Side-chain replacements in an antibody Fv against a TonB C-terminal domain-containing protein

The target, a TonB C-terminal domain-containing protein from the FCB group (possibly just one domain of it): MAILPPLASVPRSVAGRTYRVRFWVGAEGRVTRIEVDPPIPDADYGREFRQRMMAYQFYPARARDGRSVASVVTVPVRIGN

The starting Fv: VH: QVQLVQSGAEVKKPGSSVKVSCKASGGTFSNLATSWVRQAPGQGLEWMGWILPAFGMTNYAQKFQGRVIITADESSNTAYMELNSLKSEDTAVYYCAKAGDIQEDPRPNHDLTILGIWGQGTMVTVSS VL: DIVLTQTPLSLPVSLGDQASISCRSSQSLLHSNGNNYLHWYLQKPGQSPKLLIYKASNRASGVPDRFSGSGSGTDFTLKISRVEAEDLGVYFCSQSGSPDYRTFGAGTKLELK

Predicted complex (target, then binder):
């Protein structure tokens, strides 16, 4: 698992809030799609944030038989102070 | 389905520390946050904090900030909760809990804010 | 913090009765996505809590349809249409409306008269 560097600055409208990020995770652990709720209220920051979230690597989910499978994970992500 | 198995009961003296383990089996550990919740005898549930190893994130309830340390060992699928400077009021059953599947999708679907899977609990008794 | 107030704290019943338990939140749990982040748990004697209802009204897997949840915003209700012996125990509401942390109601003990 890699931790991405923080974004350069956090707009006042975005800072100090927690966003639910829904990750669609492929069977190999790569993020294939995200949704952010509530929407990030700054378009430029929101685009940068989405790019960083898309770069996260998860361990694959496992079916009962041990196969790696795709999954959906909702994560609370806090931005700023 | 993921199962959570916790370490055994402990008897501790005031001022000491306890470290409770929570081993996950039957699924991947790092995709699911591990929360710790305690319950004093005859009392309600009190959330202590959580760890999400995949994001390197921890968060502690304010009451326990400075006394609790939650860690994870991904290689063994085990989370730990360490509580320091124990007092008699820390006597409680300590549970680990994780998100479980919610039935909204044919694939596994987890909301890490909803505690669907619980360990069996670990009794920690603090007495002199 | 978000405070959850449960009423009643003790609910004596006979088997077959309908039961109703209230949970009131100090802040709205209705999120902009339309979800209410209020959840219900049952803790049977000597057992860990088990999730019954998530997001106010959705039954968890394996939960009988005699359990139903309702409400929105700050006021929520759990109903059991016909109480069975296996339903006895302590019911807790919990919130994840602030997604950083969980809080719980004080619990409602469902017990035989």
């Amino acid at each position: 698992m890699a931790i991405l560097p923080p974004l350069a600055s956090v707009p006042r409208s975005v800072a100090g809030r927690t966003y639910r990020v829904r990750f669609w995770v492929g069977a190999e652990g790569r993020v294939t799609r995200i949704e952010v709720d509530p929407p990030i209220p700054d378009a430029d920051y929101g685009r940068e944030f989405r790019q960083r979230m898309m770069a996260y690597q998860f361990y694959p989910a496992r079916a009962r038989d041990g196969r790696s499978v795709a999954s959906v994970v909702t994560v609370p992500v806090r931005i700023g102070n | 389905q993921v199962q959570l198995v916790q370490s055994g009961a402990e008897v501790k003296k005031p001022g000491s520390s306890v470290k409770v383990s929570c081993k996950a089996s039957g699924g991947t550990f790092s995709n699911l946050a591990t929360s710790w919740v305690r319950q004093a005898p005859g009392q309600g549930l009190e959330w202590m904090g959580w760890i999400l190893p995949a994001f390197g994130m921890t968060n502690y309830a304010q009451k326990f900030q400075g006394r609790v340390i939650i860690t994870a060992d991904e290689s063994s699928n085990t989370a730990y909760m360490e509580l320091n400077s124990l007092k008699s009021e820390d006597t409680a059953v300590y549970y680990c809990a994780k998100a479980g599947d919610i039935q909204e999708d044919p694939r596994p679907n987890h909301d890490l804010t909803i505690l669907g899977i619980w360990g069996q609990g670990t009794m920690v008794t603090v007495s002199s | 913090d978000i405070v959850l107030t449960q009423t009643p704290l003790s609910l004596p019943v006979s088997l077959g009765d309908q039961a109703s338990i209230s949970c009131r939140s100090s802040q709205s749990l209705l999120h902009s996505n339309g979800n209410n982040y209020l959840h219900w748990y049952l803790q049977k004697p000597g057992q860990s809590p088990k999730l019954l209802i998530y997001k106010a009204s959705n039954r968890a897997s394996g939960v009988p349809d005699r359990f139903s949840g309702s409400g929105s915003g700050t006021d929520f209700t759990l109903k059991i249409s016909r109480v069975e012996a296996e339903d006895l125990g302590v019911y807790f509401c919990s919130q994840s409306g602030s997604p950083d942390y969980r809080t719980f109601g004080a619990g409602t003990k469902l017990e035989l008269k």

The site centred on the target's strand from Ser71 to Arg78. The heavy-chain CDR-H3 loop ran alongside it, making backbone hydrogen bonds to the target's Val72 and Thr74. CDR-H2 covered a neighbouring hydrophobic patch, while the light chain faced the target's Thr18, Arg20, Asp37 and Arg78. Numbering is sequential along each chain and follows no antibody scheme.

All structures were modelled, and effects on binding were predicted from those interfaces, not measured. Each round was built on and compared with the template, meaning the best design up to that point.

Round 1. Heavy-chain p.Thr113Gln replaced a CDR-H3 threonine that packed against the target's Pro76. Predicted affinity decreased sharply. The variant had no reliable pose, so its contacts were unknown. A short, branched side chain may have fitted against the proline ring better than a long, polar one.

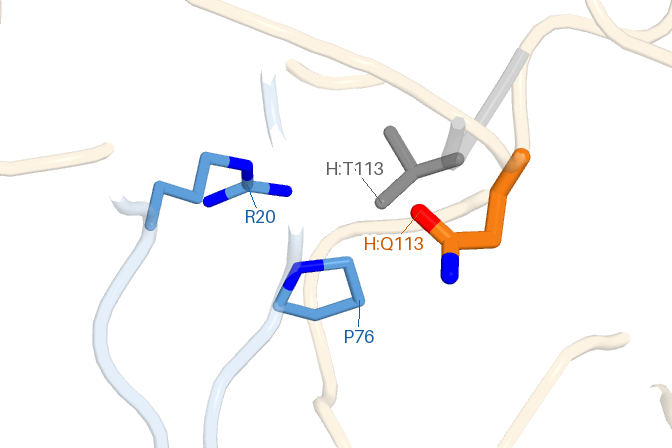
Heavy-chain p.Thr113Gln overlaid on the template's pose near target Arg20 and Pro76, with the old side chain gray, the new one orange and target residues blue. Each close-up shows one of several predicted models, with close polar atoms joined by dashes; the discussion ignores those that don't recur across predictions.

Round 2. Heavy-chain p.Thr113Gln + light-chain p.Gly97Tyr combined the same replacement with one in CDR-L3, where the glycine just grazed the target's Arg20. Again there was a large decrease in predicted affinity, and the complex could not be modelled confidently. Since the glutamine alone had done similar damage, little could be learned about the tyrosine.

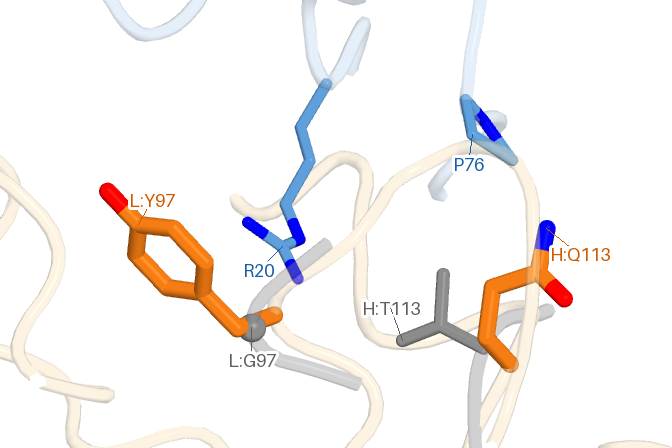
Heavy-chain p.Thr113Gln + light-chain p.Gly97Tyr overlaid on the template's pose, with target Arg20 and Pro76.

Round 3. Heavy-chain p.Thr28Ile + p.Glu104Tyr changed a CDR-H1 threonine resting on the target's Pro60 and a CDR-H3 glutamate with no consistent target contact. The pair decreased predicted affinity. Both made the surface more hydrophobic, but without a trustworthy pose or single variants, neither could be blamed.

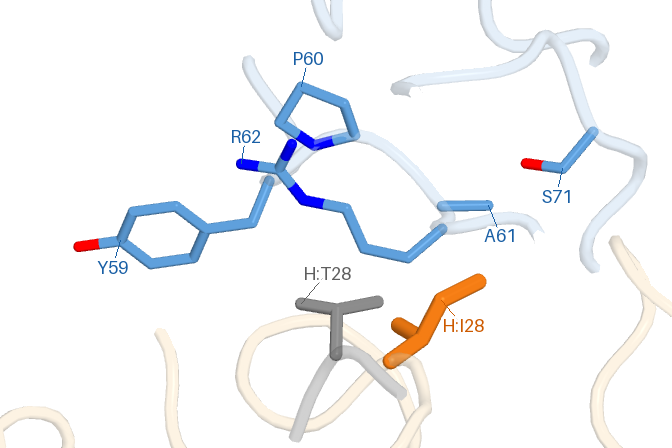
Heavy-chain p.Thr28Ile overlaid on the template's pose, beside target Tyr59, Pro60, Ala61 and Arg62.

Round 4. Light-chain p.Tyr37Val shortened a CDR-L1 residue that lay against the target's Arg20. Predicted affinity decreased, and no dependable pose emerged. An aromatic ring offers a broad face for an arginine to lie on, and valine was probably too short to stand in for it.

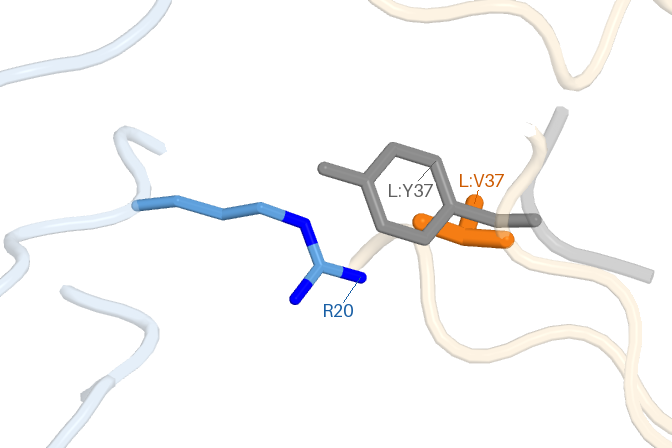
Light-chain p.Tyr37Val, shown with target Arg20.

Round 5. Light-chain p.Ser32Trp put a large ring in place of a CDR-L1 serine that hydrogen-bonded to the target's Asp37. Predicted affinity was essentially unchanged, so the serine stayed. The tryptophan also hydrogen-bonded to that aspartate and packed on the target's Asp37, Pro38 and Pro39. Elsewhere, heavy-chain Thr28 and Asn31 picked up the target's Arg62 and Tyr59, respectively. There seemed to be room for bulk here, though the contacts did not explain why it brought no gain.

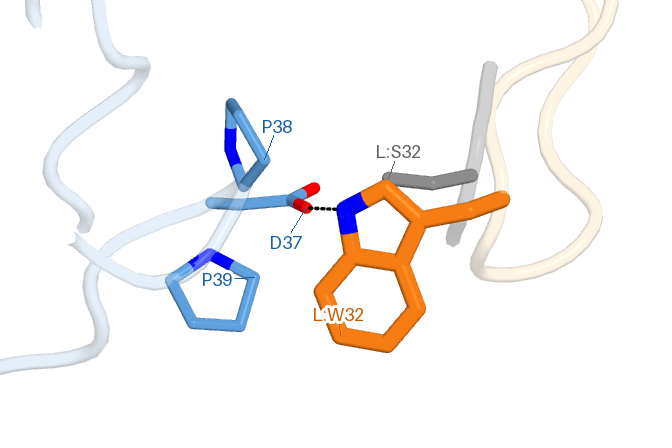
Light-chain p.Ser32Trp, shown with target Asp37, Pro38 and Pro39.

Round 6. Light-chain p.Pro99Ser removed a CDR-L3 proline that packed on the target's Thr18 and Arg20. A steep decrease in predicted affinity followed, with the binding mode left uncertain. Proline supplies a nonpolar ring and restrains the backbone, so serine may have cost both packing and loop shape.

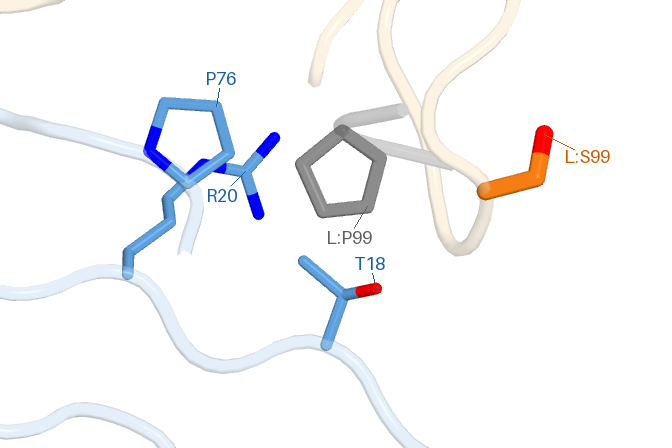
Light-chain p.Pro99Ser overlaid on the template's pose, with target Thr18, Arg20 and Pro76.

Round 7. Light-chain p.Ser32Phe + p.Tyr37Phe took the hydroxyls from two CDR-L1 residues, the serine bonded to the target's Asp37 and the tyrosine against its Arg20. Predicted affinity decreased greatly, and the Fv could not be placed with confidence. Unlike serine or tryptophan, phenylalanine has no side-chain donor for the aspartate, which might have mattered. The tyrosine hydroxyl could equally have been the important loss.

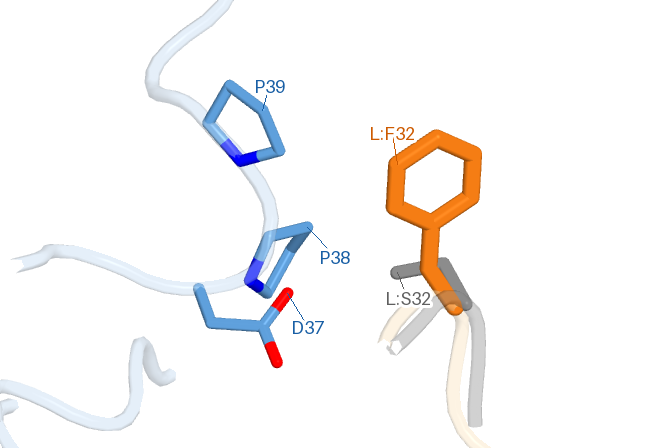
Light-chain p.Ser32Phe overlaid on the template's pose, near target Asp37, Pro38 and Pro39.

Round 8. Heavy-chain p.Phe55Ile altered the CDR-H2 residue that sat among the target's Phe23, Tyr56 and Val75. The result was a decrease in predicted affinity, with no convincing pose. Hydrophobicity alone was apparently not enough, and this partly aromatic patch may have needed the reach and flat shape of a ring.

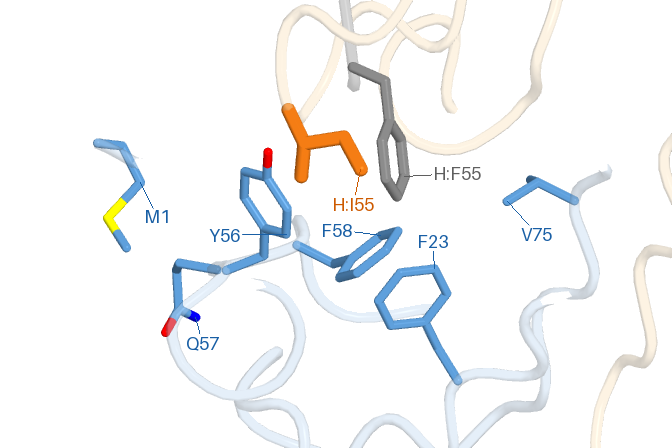
Heavy-chain p.Phe55Ile, with target residues including Phe23, Tyr56 and Val75.

Round 9. Heavy-chain p.Leu112Ile + light-chain p.Gly97Ser made two modest replacements. The leucine packed on the target's Val73 and Val75 and shared a backbone hydrogen bond with its Thr74, while the glycine only brushed its Arg20. Predicted affinity decreased, and the modelled pose was unreliable. Isoleucine branches closer to the backbone and serine restricts a glycine's freedom, so either might have disturbed its loop.

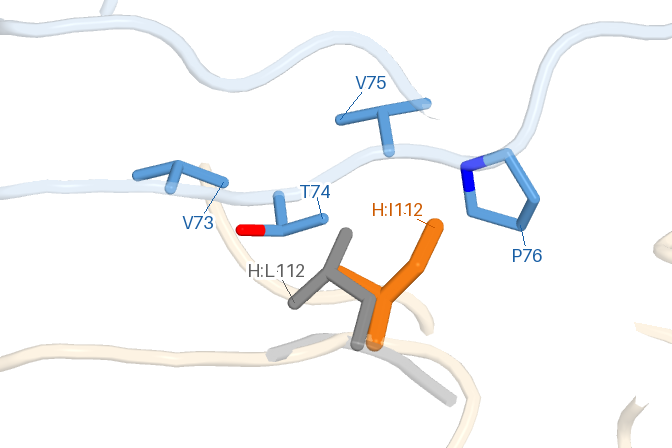
Heavy-chain p.Leu112Ile beside the target strand from Val73 to Pro76.

Round 10. Heavy-chain p.Asn109Asp + light-chain p.His31Ile changed a CDR-H3 asparagine lying on the target's Val72 and a CDR-L1 histidine that packed against and hydrogen-bonded to its Asp37. Predicted affinity increased, and this variant became the template. The aspartate kept the valine contact and formed a salt bridge with the target's Arg22, while the isoleucine only skimmed the target's Arg20 and Asp37. In the light chain, Lys55 no longer sat close to the like-charged Arg22, Gly97 gained a backbone hydrogen bond to Arg20, and Asp100 stopped packing on the target's Thr18. Better charge matching was a plausible reason, but neither replacement was tested alone.

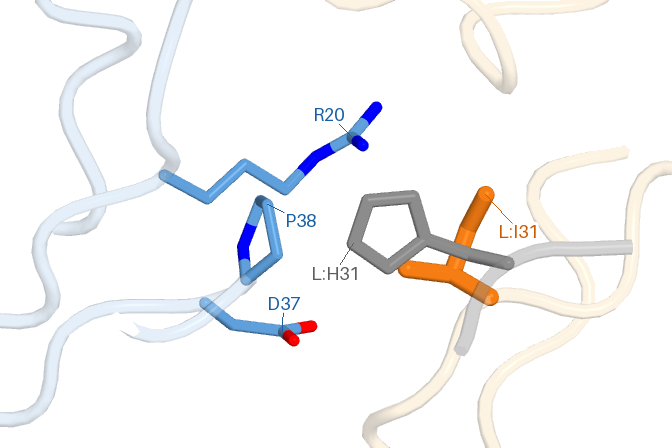
Light-chain p.His31Ile, shown with target Arg20, Asp37 and Pro38.

Round 11. Light-chain p.Ser96Thr added a methyl group to a CDR-L3 residue whose backbone hydrogen-bonded to the target's Arg20. This decreased predicted affinity. The hydrogen bond survived, so the contacts offered no explanation, although the extra branch may have crowded the loop.

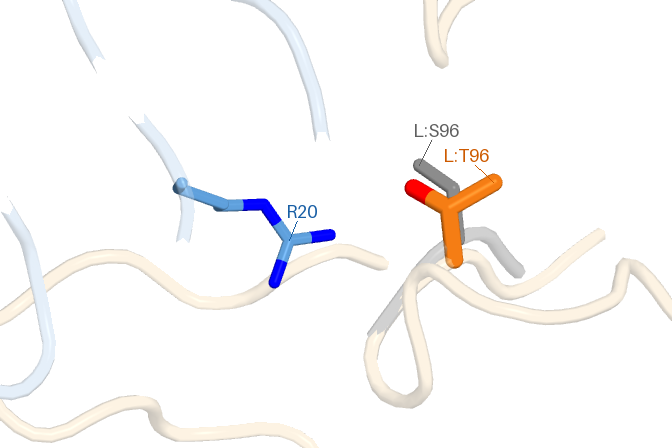
Light-chain p.Ser96Thr, shown with target Arg20.

Round 12. Heavy-chain p.His110Tyr replaced a CDR-H3 histidine that made backbone hydrogen bonds with the target's Val72 and Thr74 and packed on its Val73. Predicted affinity increased markedly, and the tyrosine joined the template. Its contacts were the same as the histidine's, so they did not account for the gain. The larger ring may have covered the valine better, and tyrosine's preference for extended backbones could have steadied the strand pairing.

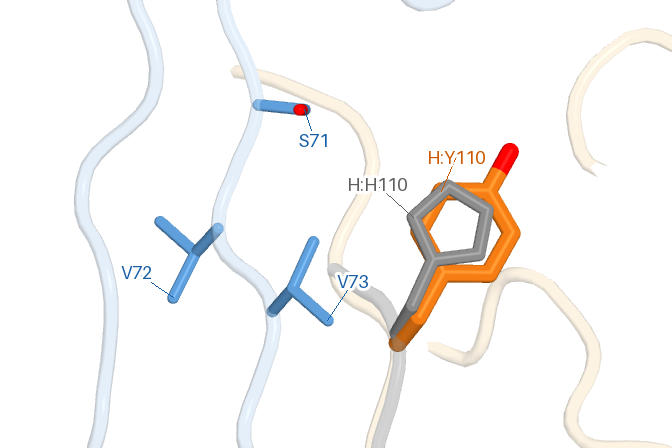
Heavy-chain p.His110Tyr, shown with target Ser71, Val72 and Val73.

Round 13. Heavy-chain p.Phe55Leu + p.Pro108Leu introduced two leucines. In this template the phenylalanine touched the target's Phe23, Tyr56, Val75 and Val77, and the CDR-H3 proline packed on its Val69 and made a backbone hydrogen bond with its Val72. The decrease in predicted affinity was large. Of the four partners at position 55, only Tyr56 remained. Heavy-chain Leu108 kept the proline's contacts and added the target's Ser71, but neighbouring Arg107 lost its packing on the target's Ala70, Ser71 and Val72. Both a poorly filled patch and a shifted loop could have contributed.

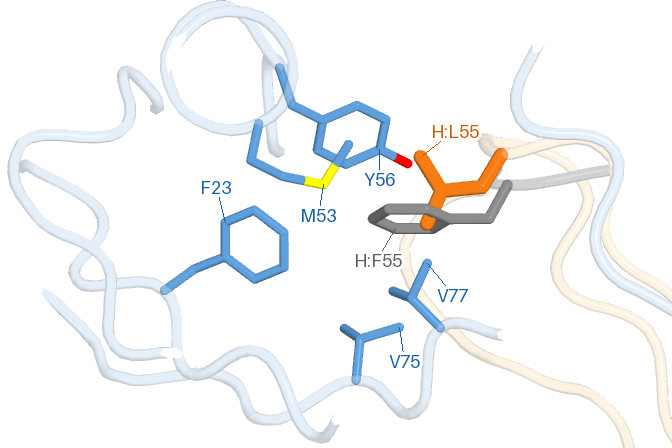
Heavy-chain p.Phe55Leu, with target Phe23, Met53, Tyr56, Val75 and Val77.

Round 14. Heavy-chain p.Gly56Gln + p.Pro108Leu paired the same proline replacement with one at a CDR-H2 glycine that lightly touched the target's Ile3. Predicted affinity again decreased sharply. The glutamine found no lasting partner, and the leucine kept the backbone bond but lost the target's Val69. Heavy-chain Arg107 came away from the target's Ser71 and Val72. That recurring loss suggested that the proline had positioned its neighbour, though a cost from replacing the glycine could not be excluded.

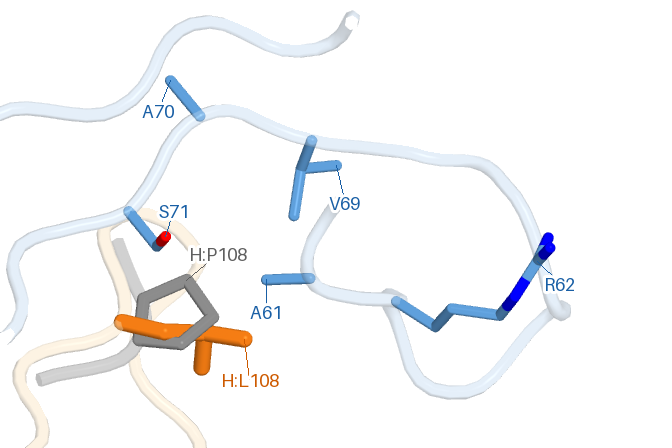
Heavy-chain p.Pro108Leu, with target residues including Val69, Ala70 and Ser71.

Round 15. Heavy-chain p.Pro108Ala + p.Leu112Arg changed two residues that paired with the target's strand, the proline beside its Val69 and Val72 and the leucine over its Val73 and Val75. Predicted affinity decreased heavily, and no credible pose was obtained. A positive charge would be expected to sit badly against two valines, and alanine may have loosened the loop, but their effects could not be separated.

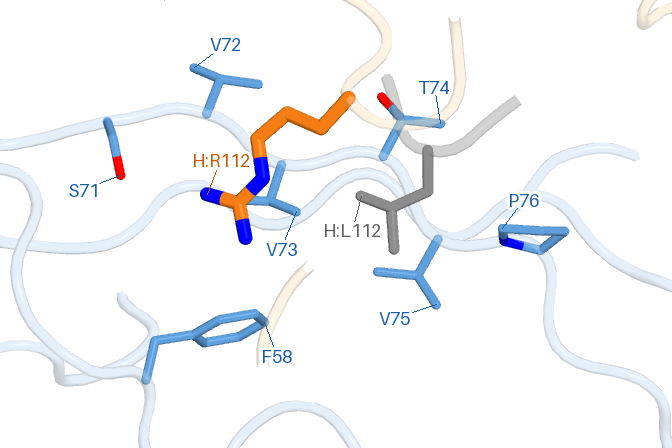
Heavy-chain p.Leu112Arg overlaid on the template's pose, with target Phe58 and the strand from Ser71 to Pro76.

Round 16. Heavy-chain p.Glu104Ile + p.Asp109Tyr removed two CDR-H3 acids. The glutamate had no regular partner, whereas the aspartate bridged to the target's Arg22 and packed on its Val72. Predicted affinity decreased. The isoleucine just reached the target's Arg64, and the tyrosine kept the valine contact without the salt bridge. Heavy-chain Leu112 also lost the target's Val73. The outcome was consistent with a useful charge pair at position 109, without proving it.

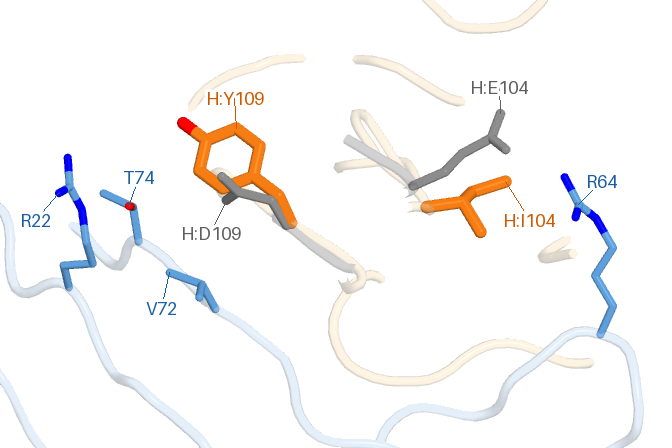
Heavy-chain p.Glu104Ile + p.Asp109Tyr, with target Arg22, Arg64, Val72 and Thr74.

Round 17. Heavy-chain p.Glu104Asp + p.Pro108Ala shortened the unpartnered glutamate and replaced the proline that contacted the target's Val69 and Val72. Together they decreased predicted affinity. The aspartate did form a salt bridge with the target's Arg64, but the alanine lost the backbone bond and Val69 packing, keeping only a faint touch on Val72. Heavy-chain Arg107 again lost all three packing partners. Weaker attachment of this loop segment probably outweighed any benefit from the new charge pair.

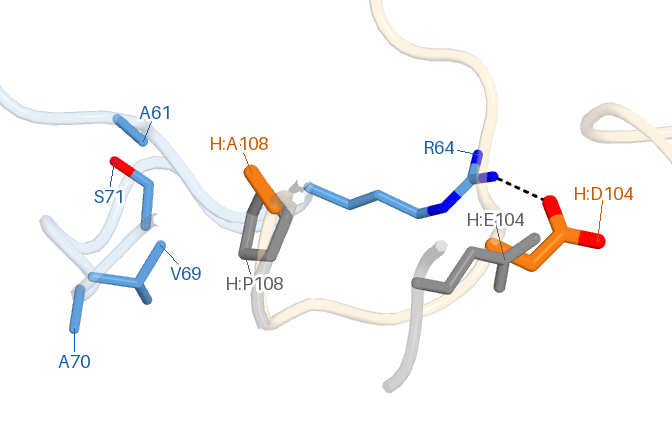
Heavy-chain p.Glu104Asp + p.Pro108Ala, with target residues including Arg64, Val69, Ala70 and Ser71.

The best design overall came from round 12 and carried heavy-chain p.Asn109Asp + p.His110Tyr + light-chain p.His31Ile. Its interface was modelled confidently, and its predicted affinity showed a large increase over the start.

The final Fv: VH: QVQLVQSGAEVKKPGSSVKVSCKASGGTFSNLATSWVRQAPGQGLEWMGWILPAFGMTNYAQKFQGRVIITADESSNTAYMELNSLKSEDTAVYYCAKAGDIQEDPRPDYDLTILGIWGQGTMVTVSS VL: DIVLTQTPLSLPVSLGDQASISCRSSQSLLISNGNNYLHWYLQKPGQSPKLLIYKASNRASGVPDRFSGSGSGTDFTLKISRVEAEDLGVYFCSQSGSPDYRTFGAGTKLELK

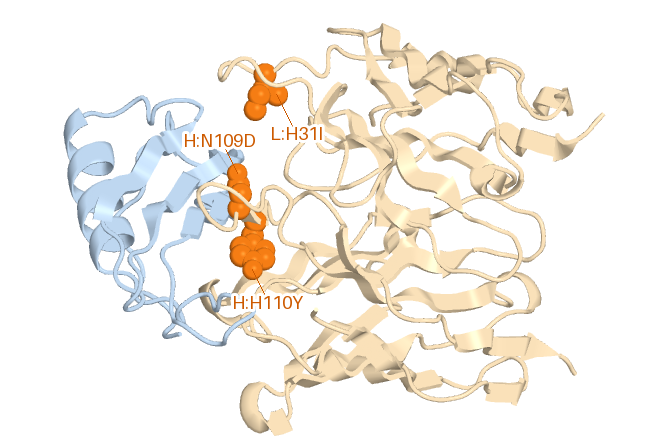
The whole final complex, with the target pale blue, the binder pale orange and side chains that differ from the start as orange spheres.

Against this target, the predictions favored a CDR-H3 that paired backbone to backbone with the target's Val72 and Thr74. Along it, they favored heavy-chain Pro108 to shape the loop, an acid at 109 facing the target's Arg22, tyrosine at 110 over its Val73, leucine at 112 over its Val73 and Val75, and compact threonine at 113 against its Pro76. The evidence at 110 and 113 came from single replacements, and the rest from pairs. In CDR-H2, heavy-chain Phe55 suited the patch formed by the target's Phe23, Tyr56, Val75 and Val77 better than aliphatic alternatives.

In the light chain, the predictions favored surrounding the target's Arg20 with Tyr37, Pro99 and the backbones of Ser96 and Gly97, and keeping a hydrogen-bond donor at 32 for the target's Asp37. Light-chain Ile31 also packed on that arginine in the final model, and light-chain Asp100 paired with the target's Arg78, though neither contribution was isolated.

The predictions argued against replacing either interface proline, trimming the aromatic rings, enlarging light-chain Ser96, or putting long polar or charged side chains against the target's hydrophobic strand residues. Extra contacts alone, whether from a bulky ring or a new salt bridge, did not reliably increase predicted affinity.